# Side-chain changes in a nanobody designed against HigA

The target is a HigA-family addiction module antidote protein from Pseudomonadota: MVKTHGNEFRPDYAVAPGEVLGEELEVRGMTQQELAKRTGLSPNYIVSVVQAKSSITPETALKFERTLGMPADYWLNLESEYQQALPWDYE

The starting nanobody, numbered sequentially along its chain, is: DVQLVESGGGLVQPGGSLRLSCAASGDIGDIYFWGWYRQAPGKQRELVATIFPFLPNYYADSVKGRFTISRDNAKNTVYLQMNSLRPEDTAVYYCNAYASRSRGSGSAYWGQGTLVTVSS

Predicted complex (target, then binder):
């Protein structure tokens, strides 16, 4: 939860797209290896996204849409939201 | 001992409206963002809407212009206002939230679901 302080919104936790991806895989019972196979992305890249070490590109977002049914622009919004939240994690 | 509790589902005629609510109980911590998903019988769960702290709210194309997500942070509650309902909106609706209670990671929480039936 982000806490409000007066008129300022300051989250003390940011959610990387990889956390959402990991939760989606868990709910579906799909492994990261199966996701890599279905998307054509390398398993190492999938691991890096889940661990928040790589960002989601437009190409990756489209592959996630086709495989998981979650729209590409949703994935890109998750990435953008995460990047905007990072400075608050270091304050 | 954290729960998300949904309410507001029911039977409604096409063209009607419903307002779903989802309230967090217990000490959920800091909620970063909320989402609504739905699952129709025999279909895959799909994303409906997300309310972000910084970006504009996100909506699936199938509901854009008809549904509005909002939140009340003082009540740890998210809402989904559903207008101009159609038979294809019939589904169990689930809320979820990403919140921080533990060091180093967020936690995803899911509601139990509330049934929305759109039928004449």
């Amino acid at each position: 939860m982000v806490k409000t302080h007066g008129n300022e919104f300051r989250p003390d936790y940011a959610v990387a797209p990889g956390e959402v991806l990991g939760e989606e895989l868990e709910v579906r019972g799909m492994t990261q290896q199966e996701l890599a196979k279905r998307t054509g992305l390398s398993p190492n890249y999938i691991v890096s996204v889940v661990q928040a070490k790589s960002s989601i590109t437009p190409e990756t977002a489209l592959k996630f849409e086709r495989t998981l049914g979650m729209p590409a622009d949703y994935w890109l919004n998750l990435e953008s939201e995460y990047q905007q939240a990072l400075p608050w994690d270091y304050e | 001992d954290v729960q998300l509790v949904e309410s507001g589902g029911g039977l409604v005629q096409p063209g009607g409206s419903l307002r779903l609510s989802c309230a967090a109980s217990g000490d959920i911590g800091d909620i970063y963002f909320w989402g609504w998903y739905r699952q129709a019988p025999g279909k895959q769960r799909e994303l409906v809407a997300t309310i972000f702290p910084f970006l504009p709210n996100y909506y699936a194309d199938s509901v854009k212009g008809r549904f509005t997500i909002s939140r009340d942070n003082a009540k740890n509650t998210v809402y989904l206002q559903m207008n101009s309902l159609r038979p294809e909106d019939t589904a169990v609706y689930y809320c979820n939230a990403y919140a921080s209670r533990s060091r180093g990671s967020g936690s995803a929480y899911w509601g139990q679901g509330t049934l929305v039936t759109v039928s004449s």

All structures and binding effects described here are computed, not measured.

1. The binder's Tyr58, in CDR2, rests against target Pro71, Asp73 and Tyr74 and hydrogen-bonds to Asp73. What does Tyr58→Val do? It is predicted to stabilize the complex and enters the working design. Valine keeps the packing without the hydrogen bond. The binder shifts, perhaps freed by the smaller side chain, and its framework Tyr37 and Leu47 reach target Met70.

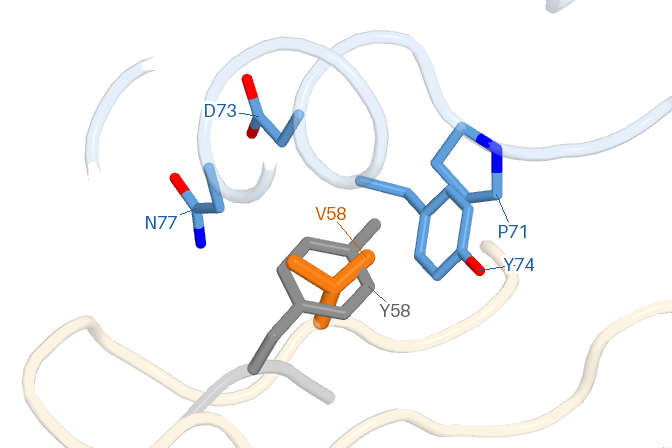
Tyr58→Val beside target Pro71, Asp73, Tyr74 and Asn77, with the old side chain gray, the new one orange and target residues blue. Each close-up shows one of several predicted models, with close polar atoms joined by dashes; only those that persist from model to model count as bonds in the text.

2. Binder Tyr59 in CDR2 grazes target Pro71, and Gly106 in CDR3 grazes target Glu19. How do Tyr59→Pro and Gly106→Pro fare together? The candidate underperforms badly in silico. Pro59 still skims Pro71, while Pro106 meets target Ala14 and Val15. Either proline might strain the backbone.

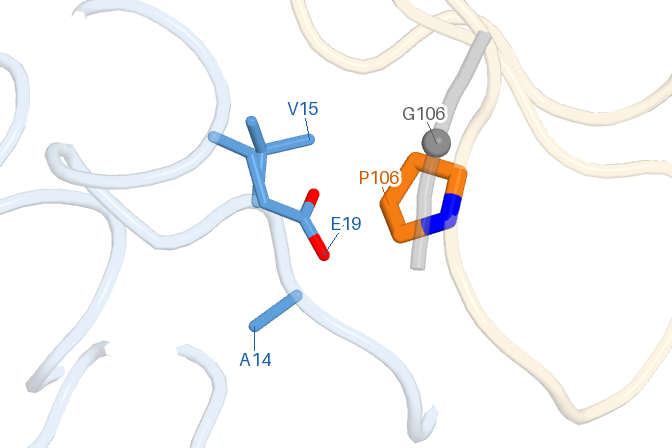
Gly106→Pro with target Ala14, Val15 and Glu19.

3. What follows from Tyr32→Glu in CDR1, where the binder's ring covers target Ala14 and Val15, plus Pro53→Tyr in CDR2, against target Glu81? The pair is predicted to destabilize the complex severely, and no reliable binding arrangement emerges. Charge beside a nonpolar patch or added bulk could be responsible.

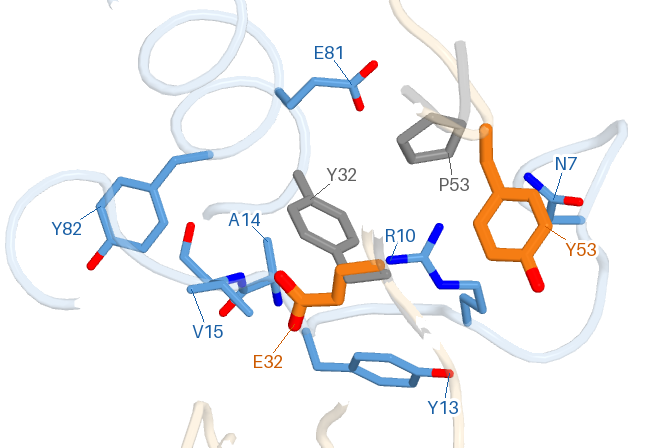
Tyr32→Glu and Pro53→Tyr laid onto the earlier pose, near target Tyr13, Ala14, Val15 and Glu81.

4. Does Gly104→Thr matter, at a CDR3 position that only brushes target Ala14? The candidate performs about the same in silico and is not kept. Threonine finds no lasting contact, suggesting that little depends on this side chain.

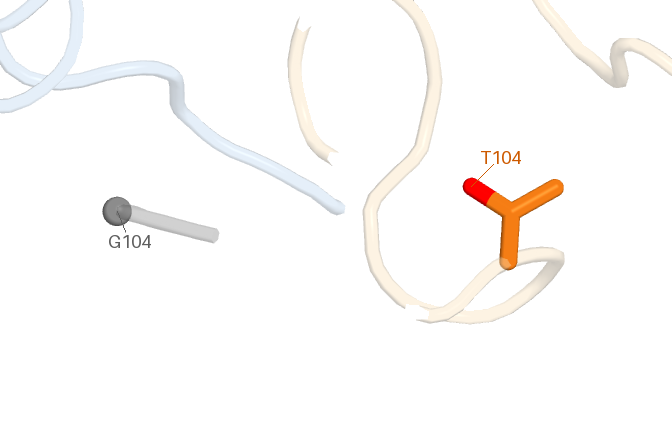
Gly104→Thr, with the old binder laid onto the new pose and no target residue close enough to draw.

5. In CDR2, Pro53 touches target Glu81, while Leu55 lies against target Asn77, Ser80 and Glu81. What about Pro53→Leu with Leu55→Ala? Predicted stability is essentially unchanged, and neither is kept. Leu53 reaches target Tyr13, Ala55 loses Ser80, and both backbones hydrogen-bond to Glu81. Gains may offset losses, which include framework hydrogen bonds to target Glu23 and Glu24.

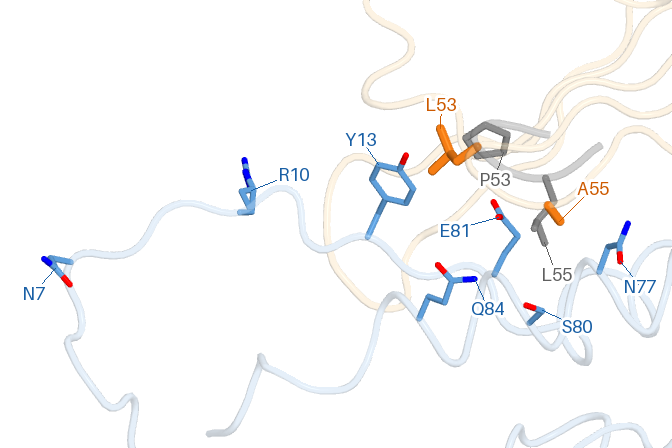
Pro53→Leu and Leu55→Ala near target Tyr13, Asn77, Ser80 and Glu81.

6. Phe54 in CDR2 leans on target Glu81 and hydrogen-bonds to it through the backbone. How does Phe54→His compare? It draws level in silico, so phenylalanine stays. Histidine preserves those contacts and adds a side-chain hydrogen bond to Glu81, which may only repay the cost of shedding water.

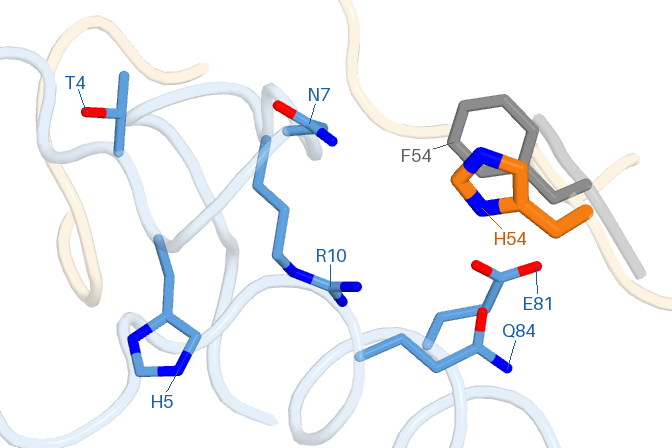
Phe54→His near target Arg10, Glu81 and Gln84.

7. Tyr98 in CDR3 spans target Val15, Val20 and Glu23. What is the effect of Tyr98→Glu? The change is predicted to destabilize the complex greatly, leaving the binder's placement uncertain. It probably strips the valines of their aromatic cover while setting a negative charge beside Glu23.

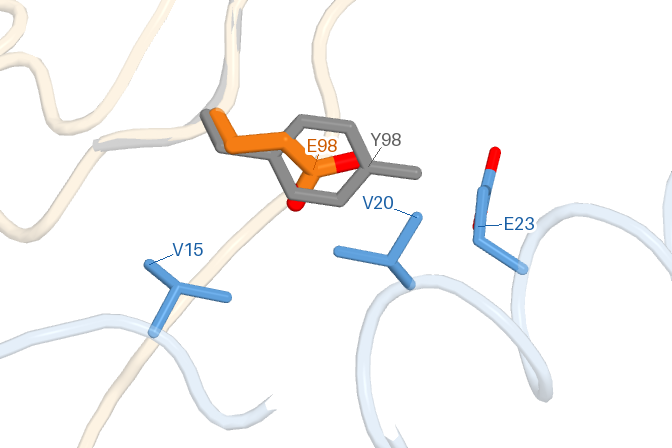
Tyr98→Glu laid onto the earlier pose, with target Val15, Val20 and Glu23.

8. What happens with Leu55→Gly, which removes the CDR2 side chain lying along target Asn77, Ser80 and Glu81? This candidate underperforms in silico. The backbone hydrogen bond to Glu81 survives, but the packing disappears. That loss, or a looser loop, is the likely cost.

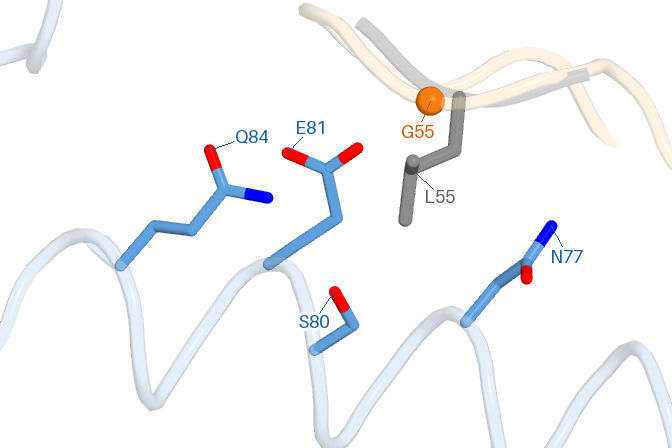
Leu55→Gly with target Asn77, Ser80, Glu81 and Gln84.

9. Ser100 in CDR3 sits against target Tyr13. How does Ser100→Pro fare? It outperforms the working design in silico and is carried forward. Proline holds Tyr13 and extends to target Ala14 and Val15. Its ring plausibly suits this nonpolar stretch and may also steady the loop.

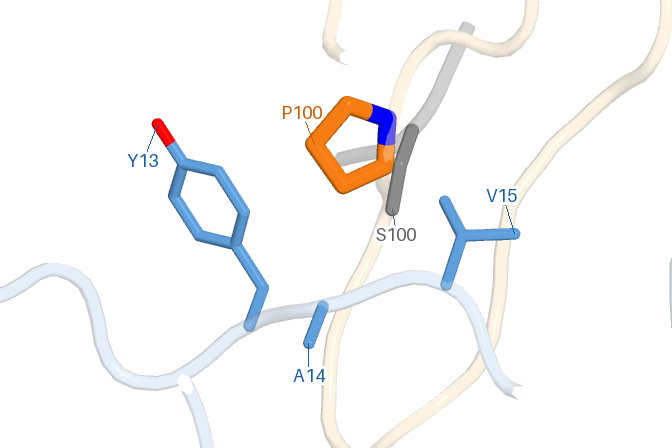
Ser100→Pro with target Tyr13, Ala14 and Val15.

10. Phe33 in CDR1 contacts target Val15, Val20 and Leu78, and Gly104 in CDR3 now shares a backbone hydrogen bond with target Ala14. What do Phe33→Leu and Gly104→Thr do together? Predicted stability hardly moves, and the working design stands. Leu33 only skims target Tyr74 and Leu78, while Thr104 meets target Tyr82. New contacts, including a hydrogen bond from binder Asp30 to target Tyr13, may compensate for the smaller side chain at 33.

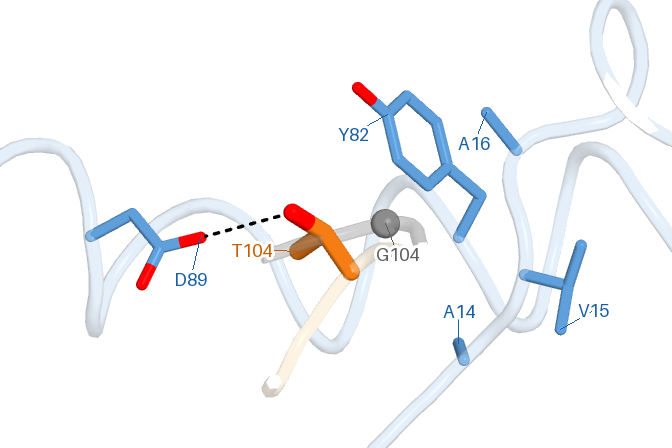
Gly104→Thr near target Ala14, Val15 and Tyr82.

11. Ser102 in CDR3 lightly touches target Tyr13 and Ala14. Where does Ser102→Gly lead? It is predicted to destabilize the complex. Glycine makes no steady contact, but so small a loss explains little. Greater loop flexibility is one possibility.

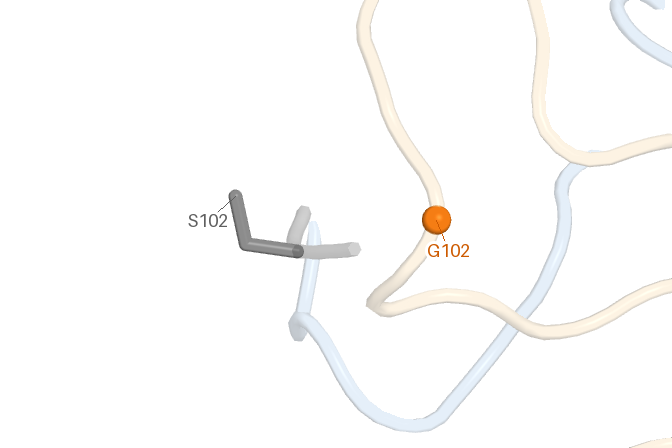
Ser102→Gly, with the old binder laid onto the new pose and no target residue near enough to show.

12. Tyr32 in CDR1 now rests on target Val15 and hydrogen-bonds to the backbone of target Glu81. What comes of Tyr32→Ser? The candidate ties in silico and is set aside. Serine just brushes Val15, and binder Phe54 and Leu55 lose some contacts too. The tyrosine appears dispensable, though the contacts do not show why.

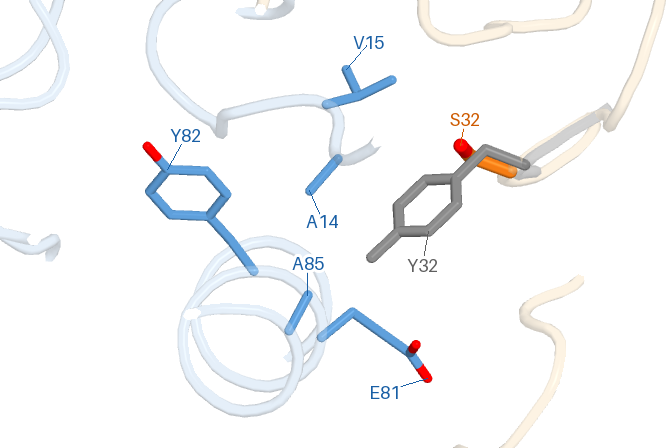
Tyr32→Ser near target Val15, Glu81 and Tyr82.

13. Phe52 in CDR2 lies among target Tyr74, Asn77, Leu78 and Glu81. How does the complex respond to Phe52→Gly? The change is predicted to destabilize it sharply. Only a faint touch on Glu81 remains. Removing the ring probably leaves a hollow over this largely nonpolar helical surface.

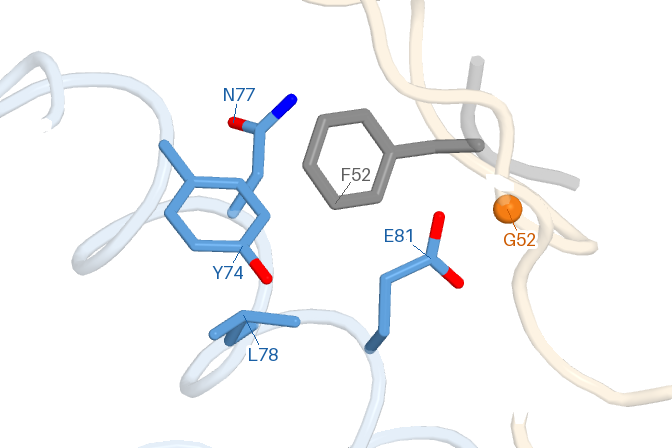
Phe52→Gly with target Tyr74, Asn77, Leu78 and Glu81.

14. Phe54 in CDR2 contacts target Glu81, including through a backbone hydrogen bond, and the backbone of Gly106 in CDR3 bonds to target Glu19. What about Phe54→Ser with Gly106→Ser? The candidate outperforms in silico, and both changes join the working design. Ser54 merely grazes Glu81, and Ser106 has no steady partner. The contacts do not explain the gain, and neither change can be credited alone.

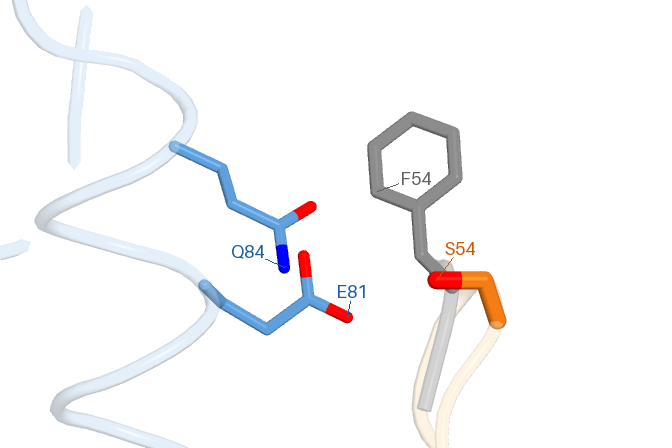
Phe54→Ser with target Glu81 and Gln84.

15. Leu55 in CDR2 now lies against target Asn77 and Glu81, and Ala108 in CDR3 against target Glu23. How do Leu55→Thr and Ala108→Leu perform? Together they underperform in silico. Thr55 adds hydrogen bonds to Glu81, but Leu108 scarcely reaches Glu23, and framework Arg45 loses its salt bridge to target Glu24 and its contact with target Val27. Those losses may outweigh the new bonds.

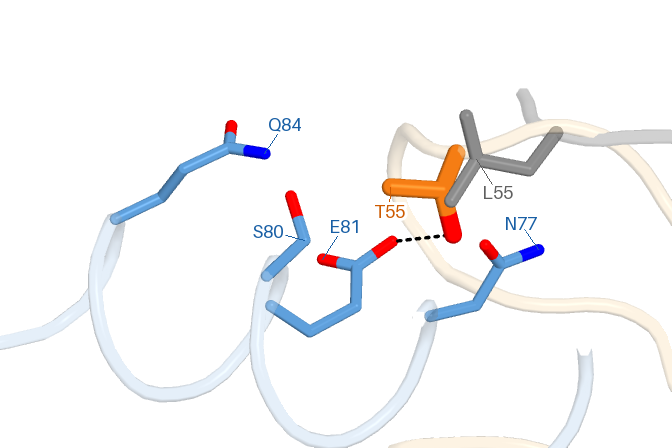
Leu55→Thr with target Asn77, Ser80, Glu81 and Gln84.

16. What does Leu55→Lys bring to that same CDR2 spot beside target Asn77 and Glu81? It is predicted to destabilize the complex. Lysine keeps the packing and hydrogen-bonds to target Ser80 and Gln84, but forms no salt bridge with Glu81. Confining a flexible, charged chain may cost more than it returns, and binder Tyr98 also loses target Glu23.

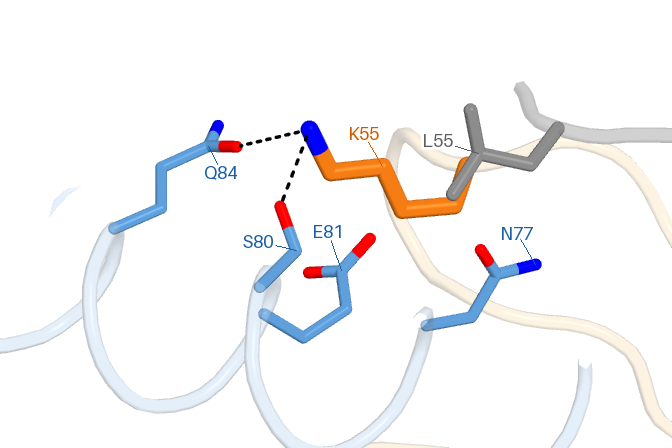
Leu55→Lys with target Asn77, Ser80, Glu81 and Gln84.

17. Pro53 in CDR2 rests against target Glu81. How does Pro53→Arg turn out? This candidate underperforms in silico. Arginine bonds to Glu81 only through its backbone, while binder Tyr37, Phe52 and Tyr98 lose target Met70, Tyr74 and Glu23, respectively. The binder may sit less snugly, with no charge pairing at 53 to compensate.

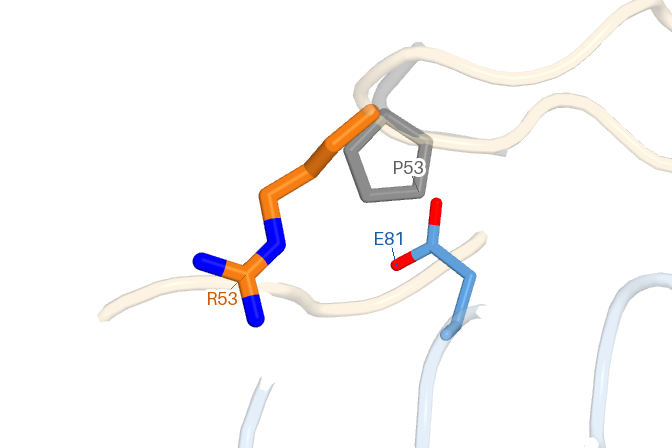
Pro53→Arg with target Glu81.

The best design carries Phe54→Ser, Tyr58→Val, Ser100→Pro and Gly106→Ser. It far outperforms the starting nanobody in silico and has a confidently modelled interface. Its sequence is: DVQLVESGGGLVQPGGSLRLSCAASGDIGDIYFWGWYRQAPGKQRELVATIFPSLPNVYADSVKGRFTISRDNAKNTVYLQMNSLRPEDTAVYYCNAYAPRSRGSSSAYWGQGTLVTVSS

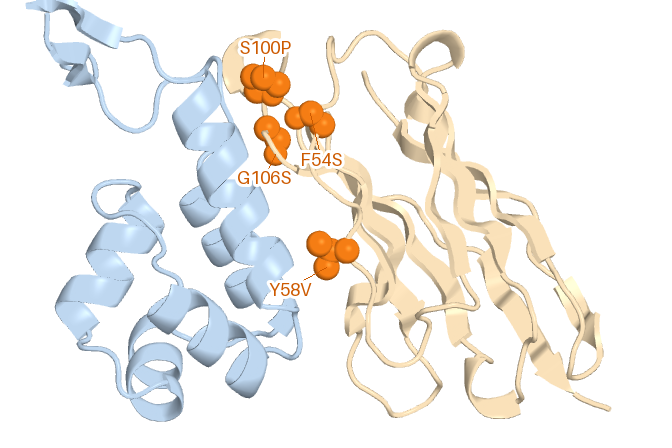
The whole final complex, with the target pale blue, the binder pale orange and side chains that differ from the start as orange spheres.

Against this target, the predictions favor aromatic cover at two binder positions: Phe52 over target Tyr74, Asn77, Leu78 and Glu81, and Tyr98 over target Val15, Val20 and Glu23. Around them, they favor compact nonpolar side chains, with Val58 against target Pro71, Asp73 and Tyr74, and Pro100 against target Tyr13 and Ala14. Binder Pro53, Leu55 and Ser102 are worth retaining, while positions 32, 54 and 104 appear more tolerant.

The modelled interface also pairs binder Arg45 and Arg101 with target Glu24 and Glu19, respectively, although neither arginine was varied. Nearby acid does not make positive charge useful everywhere, however. The predictions disfavor arginine at binder position 53 and lysine at 55, as well as glutamate at 98 and glycine at 52, 55 or 102. Extra hydrogen bonds around target Glu81 bring no predicted gain in these candidates, so preserving close nonpolar packing looks the better priority.